# Minibinder variants against a Gfo/Idh/MocA oxidoreductase

The target is a Gfo/Idh/MocA family oxidoreductase from Bacillota, possibly a single domain of the protein.

Target sequence: MKKLNLAIVGYGGMGSYHGNNYLRENAKFEISGIFDIDASRYAAARENGIENYDRFHSKEEIAADASTDAVLIATPNDSHLEYVTFFAQAGKHIICEKPVALSSAEYAQMLEVCDKNKVVLMVHQNRRWDPDFLTVKKMYDKNALGKFCRIESRVQGANGIPGDWRKFEEKGGGMMLDWGVHLIDQMVYMLPELPESVYCRYFYGAGFEVDDGFRLEMNYNGGLSVEIAVDTNCFIPLPRWTVYGADGTAVIEDWALNGGIVKPVYSKDIKIAGIQAGNGFTKTMAYRTAESVVKSELDKVSPEPNAFYNEFYDVVVDHKEPLIRSSEVMNVMKIMEAAKRSAKENQVITIARH

Starting binder, 93 residues: MLAFLRMALNSLNDAASTIDDYERNPDASPADRRMQLFDMSDFLDHAQDGLRMAAAYMRVEGDDDPEHIELFARLQRRRERLFARYQRDVRAA

Here is the predicted structure of the unmutated complex.
Amino acid sequence: MKKLNLAIVGYGGMGSYHGNNYLRENAKFEISGIFDIDASRYAAARENGIENYDRFHSKEEIAADASTDAVLIATPNDSHLEYVTFFAQAGKHIICEKPVALSSAEYAQMLEVCDKNKVVLMVHQNRRWDPDFLTVKKMYDKNALGKFCRIESRVQGANGIPGDWRKFEEKGGGMMLDWGVHLIDQMVYMLPELPESVYCRYFYGAGFEVDDGFRLEMNYNGGLSVEIAVDTNCFIPLPRWTVYGADGTAVIEDWALNGGIVKPVYSKDIKIAGIQAGNGFTKTMAYRTAESVVKSELDKVSPEPNAFYNEFYDVVVDHKEPLIRSSEVMNVMKIMEAAKRSAKENQVITIARH
Amino acid sequence: MLAFLRMALNSLNDAASTIDDYERNPDASPADRRMQLFDMSDFLDHAQDGLRMAAAYMRVEGDDDPEHIELFARLQRRRERLFARYQRDVRAA
Repeated sequence: MKKLNLAIVGYGGMGSYHGNNYLRENAKFEISGIFDIDASRYAAARENGIENYDRFHSKEEIAADASTDAVLIATPNDSHLEYVTFFAQAGKHIICEKPVALSSAEYAQMLEVCDKNKVVLMVHQNRRWDPDFLTVKKMYDKNALGKFCRIESRVQGANGIPGDWRKFEEKGGGMMLDWGVHLIDQMVYMLPELPESVYCRYFYGAGFEVDDGFRLEMNYNGGLSVEIAVDTNCFIPLPRWTVYGADGTAVIEDWALNGGIVKPVYSKDIKIAGIQAGNGFTKTMAYRTAESVVKSELDKVSPEPNAFYNEFYDVVVDHKEPLIRSSEVMNVMKIMEAAKRSAKENQVITIARH
Repeated sequence: MLAFLRMALNSLNDAASTIDDYERNPDASPADRRMQLFDMSDFLDHAQDGLRMAAAYMRVEGDDDPEHIELFARLQRRRERLFARYQRDVRAA
């Protein structure tokens, strides 16, 4: 089996995570070396057991190394265009961390240079393999709940933005860039069409220059509505997913895949009684009785270790069509740009369909 | 299961090492100290991701091996302790 030799460009927390958990002791990959402008990172690479830790001290040395097949770019966001351009021109295949670029226009430049030099550019949208998302996608693909009417996708914490890199816009801070990129990507991947329009609000509860949360509505032709919410000050755990279909409702409560599916039972013998609702009475808002529903467990998807790197290998070595398509990444970036504009202008933004 | 717990363990070891170095070397340059705080945050986030994947695996595959359950719980408690240290270091910075 051919191994791919990969150099890690940017050996901070993310670069070292890739090295230690995806690439080390891997049957398909070898680490050809690291490069970082911060000299202290080389000691960290040595301590992590990277044999070739001291091999490269410039991007030019990686480019000149014929044995290096690919690079991982895990540097700050504003450097991605420079490194993608440089290594594509050197004939190296590229994995680039999310967000791949600061704008859709920058990403278009990256695609052009990679196409011209016949190299793979694959963006690390690794949350396409998150088991909670894949469980939702499985329900969608199998029409398990009937037509999806509404999707609520929430990632909510209670500890604010850390006082480190995430509060600075120039470092790629803010929750839209950190989490929105993934949550939007999951919708672009699962759903066959783009949203017709978006509306977004950014939150600045901690007083930093960047968003510490946001709410994004994505509204689709045919009536589907998706709400994506990210919060850093949510003190009551709320479900990671709530999915409303014409024939059932599913909840995924947390990352451990707690939750379930409830579907109605339709029978003339089942009556829906009214309930007290505050100071009034309602039948339309009454809960269903136990005999009028069928409860079932989620049809869960087991997580796969290292799925992203296995996909990259297959694309490069076996010429497989990428699961993470460049058109989908472009669409994610355009939706993020529309969401930012919507938040700034406090208006619904129509998404161009062509 | 063990792959996800190893990912969490590796990240926690990196976080602990970074936190220890930061706390032992208050005279390091301000740039170095800021970078260490960034690394702590990243390593603790990655550990949480590994633990999340392990939890999902246990749920889906029904892994009830007592050693895996105990290791998961131990790593979870360790992350909580390291995160508390990180938060104190950030506040003091």

The site on the target includes a helical stretch from Gly13 to Tyr22, the arginines Arg41, Arg127 and Arg166, and loops spanning Trp255 to Asn258 and Lys300 to Pro305. The binder meets it mainly with helices 1 and 2. None of these binders has been made or assayed, so every structure and outcome is a prediction. Each design is compared with the incumbent, the best so far.

## Design 1: Phe4→Tyr + Phe43→Thr

Binder Phe4, in helix 1, rests against target Pro303 and Pro305, while Phe43, in helix 2, covers target Gly13. The design scores below the starting binder, which remains the incumbent. Its placement is too uncertain to read contacts from. Both mutations add polarity where a nonpolar ring sat, and either could be responsible.

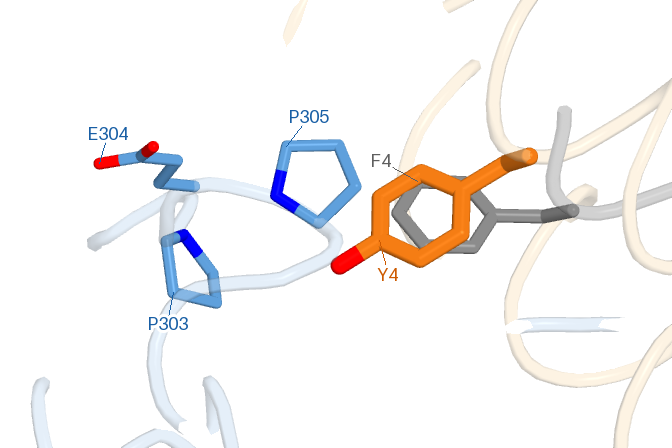
Phe4→Tyr beside target Pro303, Glu304 and Pro305, with the old side chain gray, the new one orange and target residues blue. Each close-up shows one of several predicted models, with close polar atoms joined by dashes; the text counts only contacts that most of the models share.

## Design 2: Phe4→Tyr + Asp14→Glu

The same mutation beside the target prolines now accompanies a lengthening of helix 1 Asp14, which hydrogen-bonds to target Asn20. This pair also scores below the incumbent, with no dependable model of the complex. Tyr4 is the common suspect, but it is never tried alone.

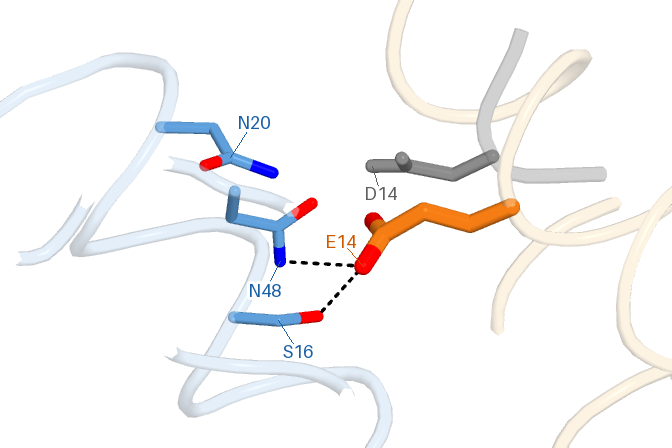
Asp14→Glu with target Ser16, Asn20 and Asn48.

## Design 3: Arg52→Ile + Ala56→Trp

In helix 2, Arg52 lies against target Trp255, near the like charge of target Arg127. Binder Ala56 nestles among target Pro131, Leu257 and Pro303. The result falls below the incumbent, and no reliable arrangement emerges. Tryptophan may be too bulky for this space, though the isoleucine could also contribute.

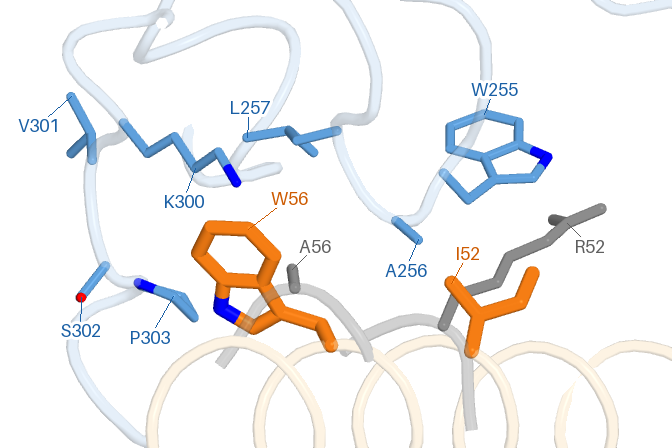
Arg52→Ile + Ala56→Trp beside target Trp255 to Leu257 and Lys300 to Pro303.

## Design 4: Ser41→Ala + Met53→Arg

Helix 2 Ser41 only grazes target Pro162 and Arg166, whereas Met53 leans on target Pro131 and Pro303. The design scores below the incumbent and cannot be placed with confidence. A charge between nonpolar proline rings is a plausible cost, but the two mutations are not separated.

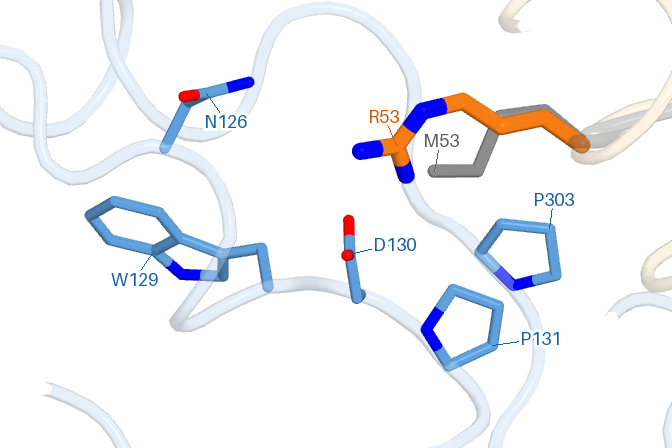
Met53→Arg, overlaid on the incumbent's pose, near target Asp130, Pro131 and Pro303.

## Design 5: Arg59→Asn

Arg59, late in helix 2, hydrogen-bonds to target Asn258 and presses against target Lys300, another positive residue. This single mutation scores far above the incumbent and is carried forward.

Asn59 hydrogen-bonds to the backbone of target Ala256 and Leu257, as well as to Lys300, and lies against Ala256 and Lys300. Binder Phe4 also gains contact with target Glu304. The likely explanation is that a short, neutral amide removes the repulsion while supplying polar groups that suit both loops.

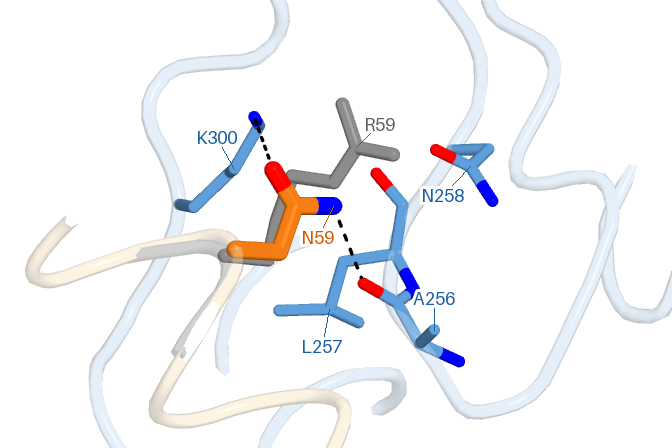
Arg59→Asn among target Ala256, Leu257, Asn258 and Lys300.

## Design 6: Asp32→His + Phe38→Ser

Early in helix 2, Asp32 sits near the like charge of target Asp38, and binder Phe38 lies across target Asp164 and Trp165. Scoring above the incumbent, the pair takes its place.

His32 just brushes target Ser40, while Ser38 keeps contact with target Asp164 and hydrogen-bonds to Trp165. Binder Asp45 loses its salt bridge to target Arg166. Relief of repulsion, the new hydrogen bond or both may outweigh that loss.

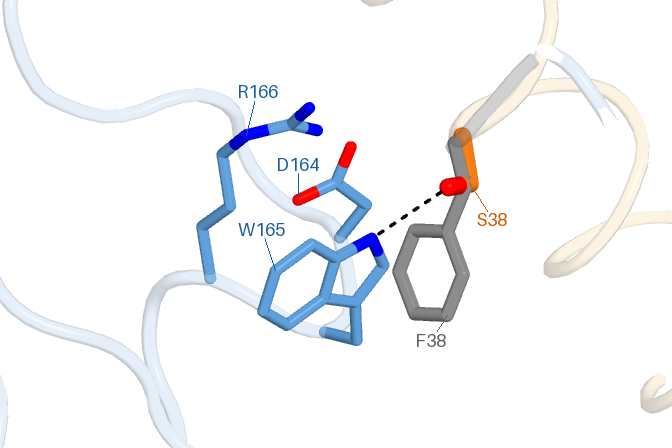
Phe38→Ser beside target Asp164, Trp165 and Arg166.

## Design 7: Phe43→Trp + Arg52→Glu

Binder Phe43 covers target Gly13, and binder Arg52 rests on target Trp255. The design comes in below the incumbent. Both new side chains keep those partners, and binder Ala56 adds a contact with target Ala256, so the contacts do not explain the drop.

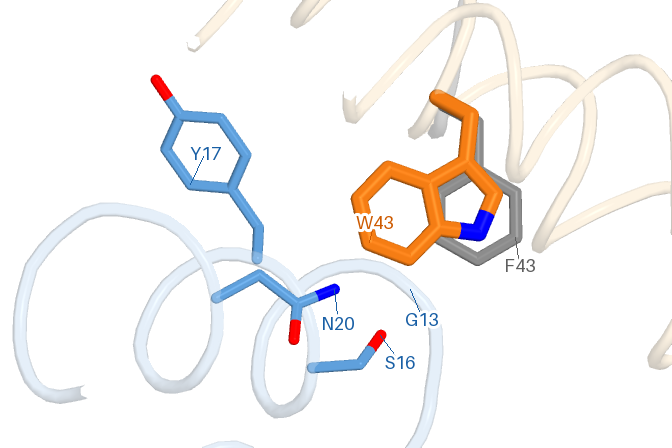
Phe43→Trp with target Gly13, Ser16, Tyr17 and Asn20.

## Design 8: Ala3→Pro + Ser11→Glu

In helix 1, Ala3 contacts target Pro305, and Ser11 scarcely reaches target Tyr17 and Asn21. This design scores above the incumbent, and both mutations are kept.

Glu11 lies along target Tyr17 and hydrogen-bonds to Asn21, and binder Met7 now meets Tyr17 too. Pro3 has no lasting target contact. Binder Phe4 lets go of target Glu304, and Asn59 loses its packing against target Ala256 and its bond to Leu257. The longer reach of glutamate may account for the gain, although proline is often comfortable at a helix start and could share the credit.

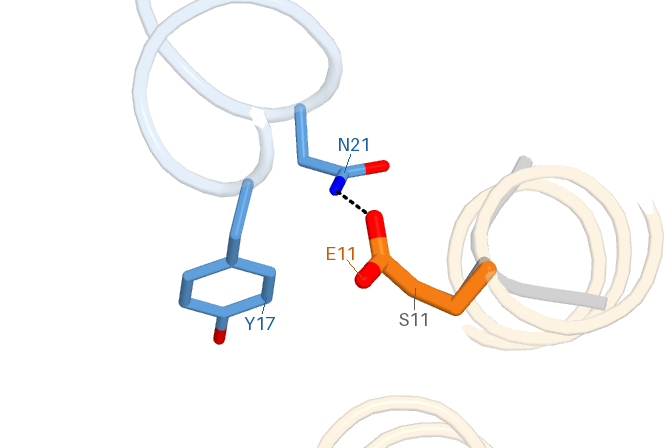
Ser11→Glu beside target Tyr17 and Asn21.

## Design 9: Asp42→Ser + Ala56→Gly

Helix 2 Asp42 sits against target Gly13 and forms a salt bridge with Arg166. Binder Ala56 occupies the hollow between target Pro131, Leu257 and Pro303. The pair scores far below the incumbent.

Ser42 retains the Gly13 contact without the salt bridge, Gly56 hardly reaches its neighbours, and binder Arg52 is again near target Arg127. Lost charge pairing, lost packing and glycine's tendency to loosen a helix could all contribute.

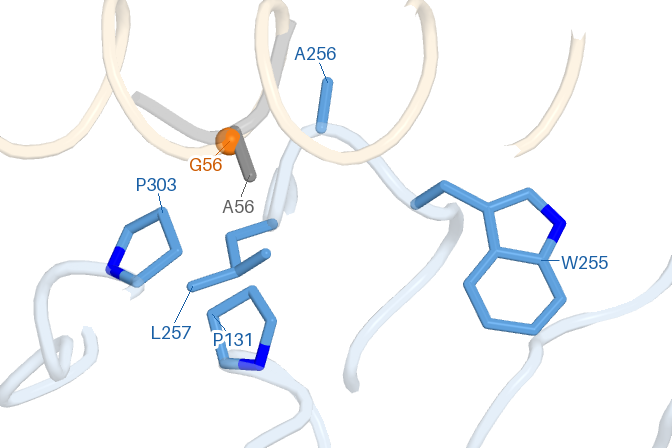
Ala56→Gly among target Pro131, Trp255, Ala256, Leu257 and Pro303.

## Design 10: Ala56→Val

Here the alanine facing target Pro131, Leu257 and Pro303 changes alone. The design lands far below the incumbent.

Val56 keeps those partners and adds target Ala256. However, binder Ala55 parts from Ala256, Asn59 loses its hydrogen bond to target Lys300, and Met7 leaves target Tyr17. The branched side chain probably crowds the hollow and shifts the binder. A space sized for a methyl group would also fit the tryptophan and glycine results.

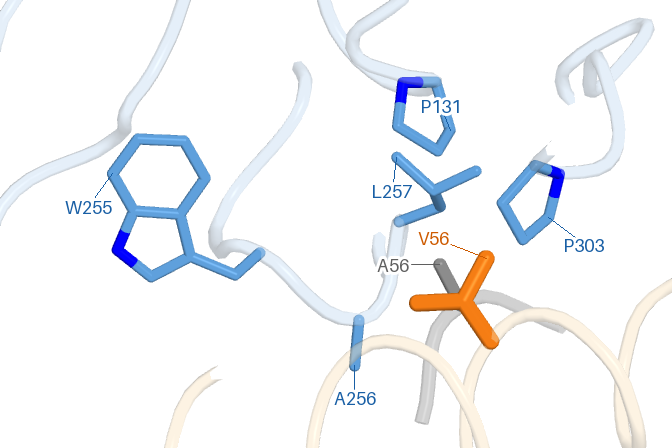
Ala56→Val with target Pro131, Trp255, Ala256, Leu257 and Pro303.

## Design 11: Phe43→Met

The ring over target Gly13 gives way to a flexible nonpolar chain. The design scores about level with the incumbent, which stays. Met43 still covers Gly13, and binder Asp39 gains packing there, suggesting that an aromatic ring is not essential.

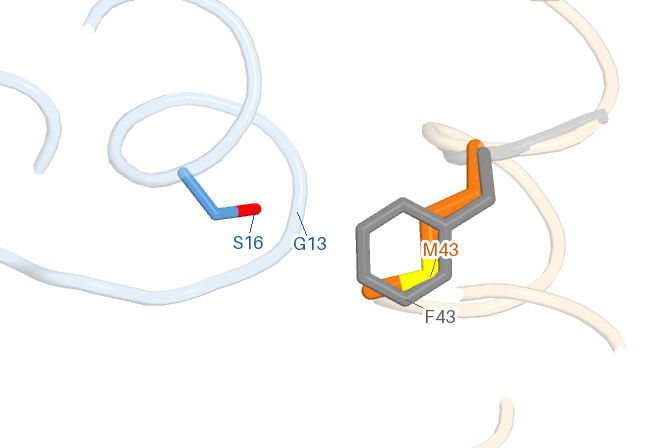
Phe43→Met beside target Gly13 and Ser16.

## Design 12: Leu37→Met

Leu37, in helix 2, makes only glancing contact with target Asp164. The outcome is essentially unchanged, and leucine is retained. Met37 is just as peripheral, which probably explains the indifference.

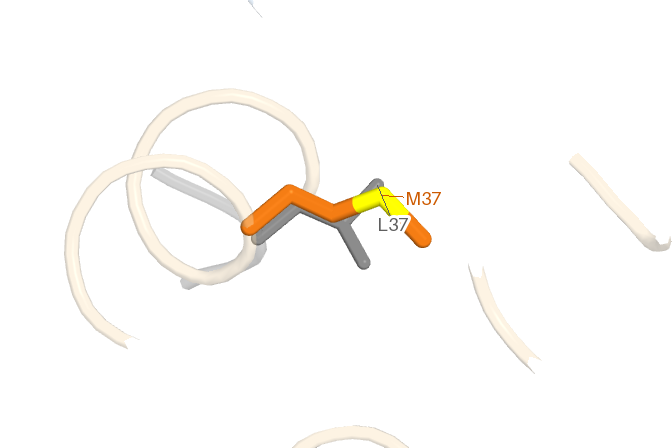
Leu37→Met, with no target residue near enough to be drawn.

## Design 13: Asp14→Ser + Ser38→Asp

Binder Asp14 hydrogen-bonds to target Asn20, and binder Ser38 to target Trp165. The pair roughly ties with the incumbent and is not adopted.

Ser14 only skims Asn20. The binder's new Asp38 rests on Trp165 and bonds to its backbone, but approaches the like charge of target Asp164. These effects may be small or may cancel.

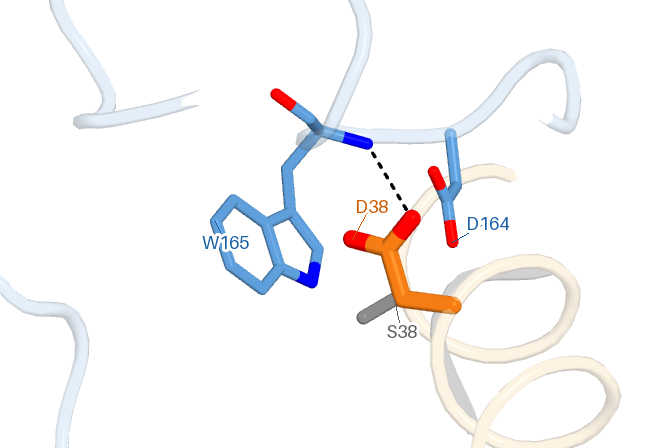
Ser38→Asp beside target Asp164 and Trp165.

## Design 14: Glu11→Phe + Asp42→Gln

Binder Glu11 engages target Tyr17 and Asn21, while Asp42 touches target Gly13 and pairs with Arg166. Together the mutations score far below the incumbent.

Phe11 spreads over target Ser16, Tyr17 and Asn21 without a hydrogen bond. Gln42 trades the salt bridge for bonds to the backbone of target Gly13 and Met14, and binder His46 also bonds to the Gly13 backbone. Along helix 1, Met7 loses target Tyr22, and Asn10 and Asp14 lose their bonds to target Asn21 and Asn20. The new contacts apparently cannot offset these losses, though neither mutation can be blamed alone.

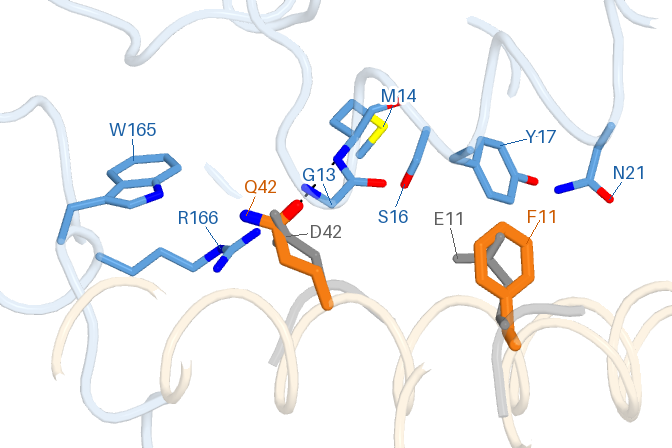
Glu11→Phe + Asp42→Gln with target Gly13, Met14, Tyr17, Asn21 and Arg166.

## Design 15: Val90→Tyr

Val90, in helix 3, lightly brushes target Gly163. The design scores on a par with the incumbent, so valine stays. Tyr90 finds no consistent partner, as might be expected at the interface's edge.

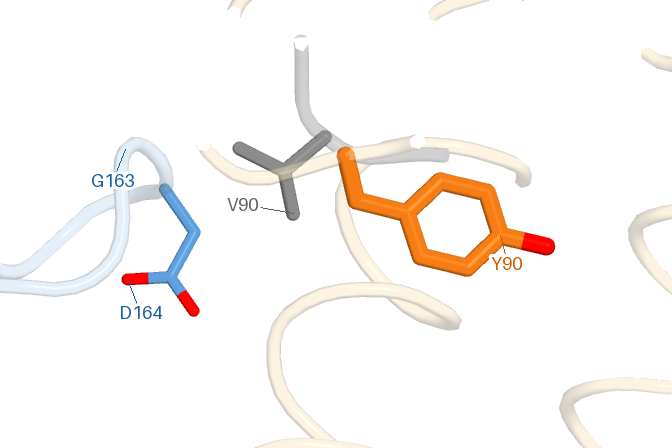
Val90→Tyr near target Gly163 and Asp164.

## Design 16: Phe4→Ile + Asp42→Ser

Binder Phe4 spans target Pro303 and Pro305, and Asp42 meets target Gly13 and Arg166. The design scores below the incumbent.

Ile4 reaches only Pro303, which binder Ala56 no longer contacts. Ser42 stays against Gly13 but lacks the salt bridge. Reduced proline coverage and the missing charge are both plausible causes.

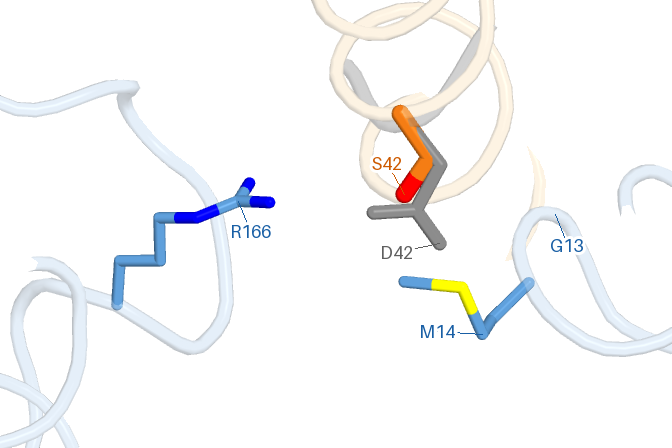
Asp42→Ser beside target Gly13, Met14 and Arg166.

## The best design and what the target wants

Design 8 is the best overall, scoring far above the start with a confidently predicted interface. It carries Ala3→Pro + Ser11→Glu + Asp32→His + Phe38→Ser + Arg59→Asn.

Final sequence: MLPFLRMALNELNDAASTIDDYERNPDASPAHRRMQLSDMSDFLDHAQDGLRMAAAYMNVEGDDDPEHIELFARLQRRRERLFARYQRDVRAA

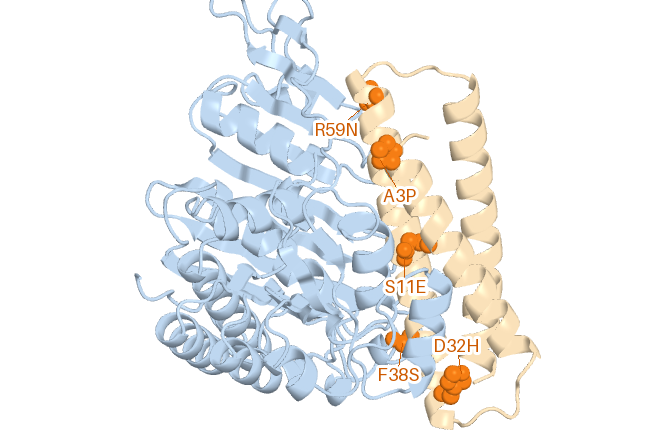
The final complex, with the target pale blue, the binder pale orange and side chains that differ from the start as orange spheres.

The predictions most clearly favor two helix 2 residues, each supported by a single mutation. Neutral Asn59 bonds to target Lys300 and the Ala256 backbone, and small Ala56 fits among target Pro131, Leu257 and Pro303.

The modelled interface also pairs binder Asp39, Asp42 and Asp49 with target Arg41, Arg166 and Arg127, respectively. Every design replacing Asp42 scores lower, though each carries another mutation. Similarly paired evidence favors Phe4 over the target prolines, a long polar residue at binder position 11 for target Tyr17 and Asn21, and a small hydrogen-bonding residue at position 38 for target Trp165. Binder position 43 accepts phenylalanine or methionine over target Gly13, while the mutations tried at peripheral positions 37 and 90 matter little.

For predicted binding, the main things to avoid are a positive charge beside target Lys300, a side chain larger than alanine at binder position 56 and, less certainly, glycine there or loss of the acid facing target Arg166.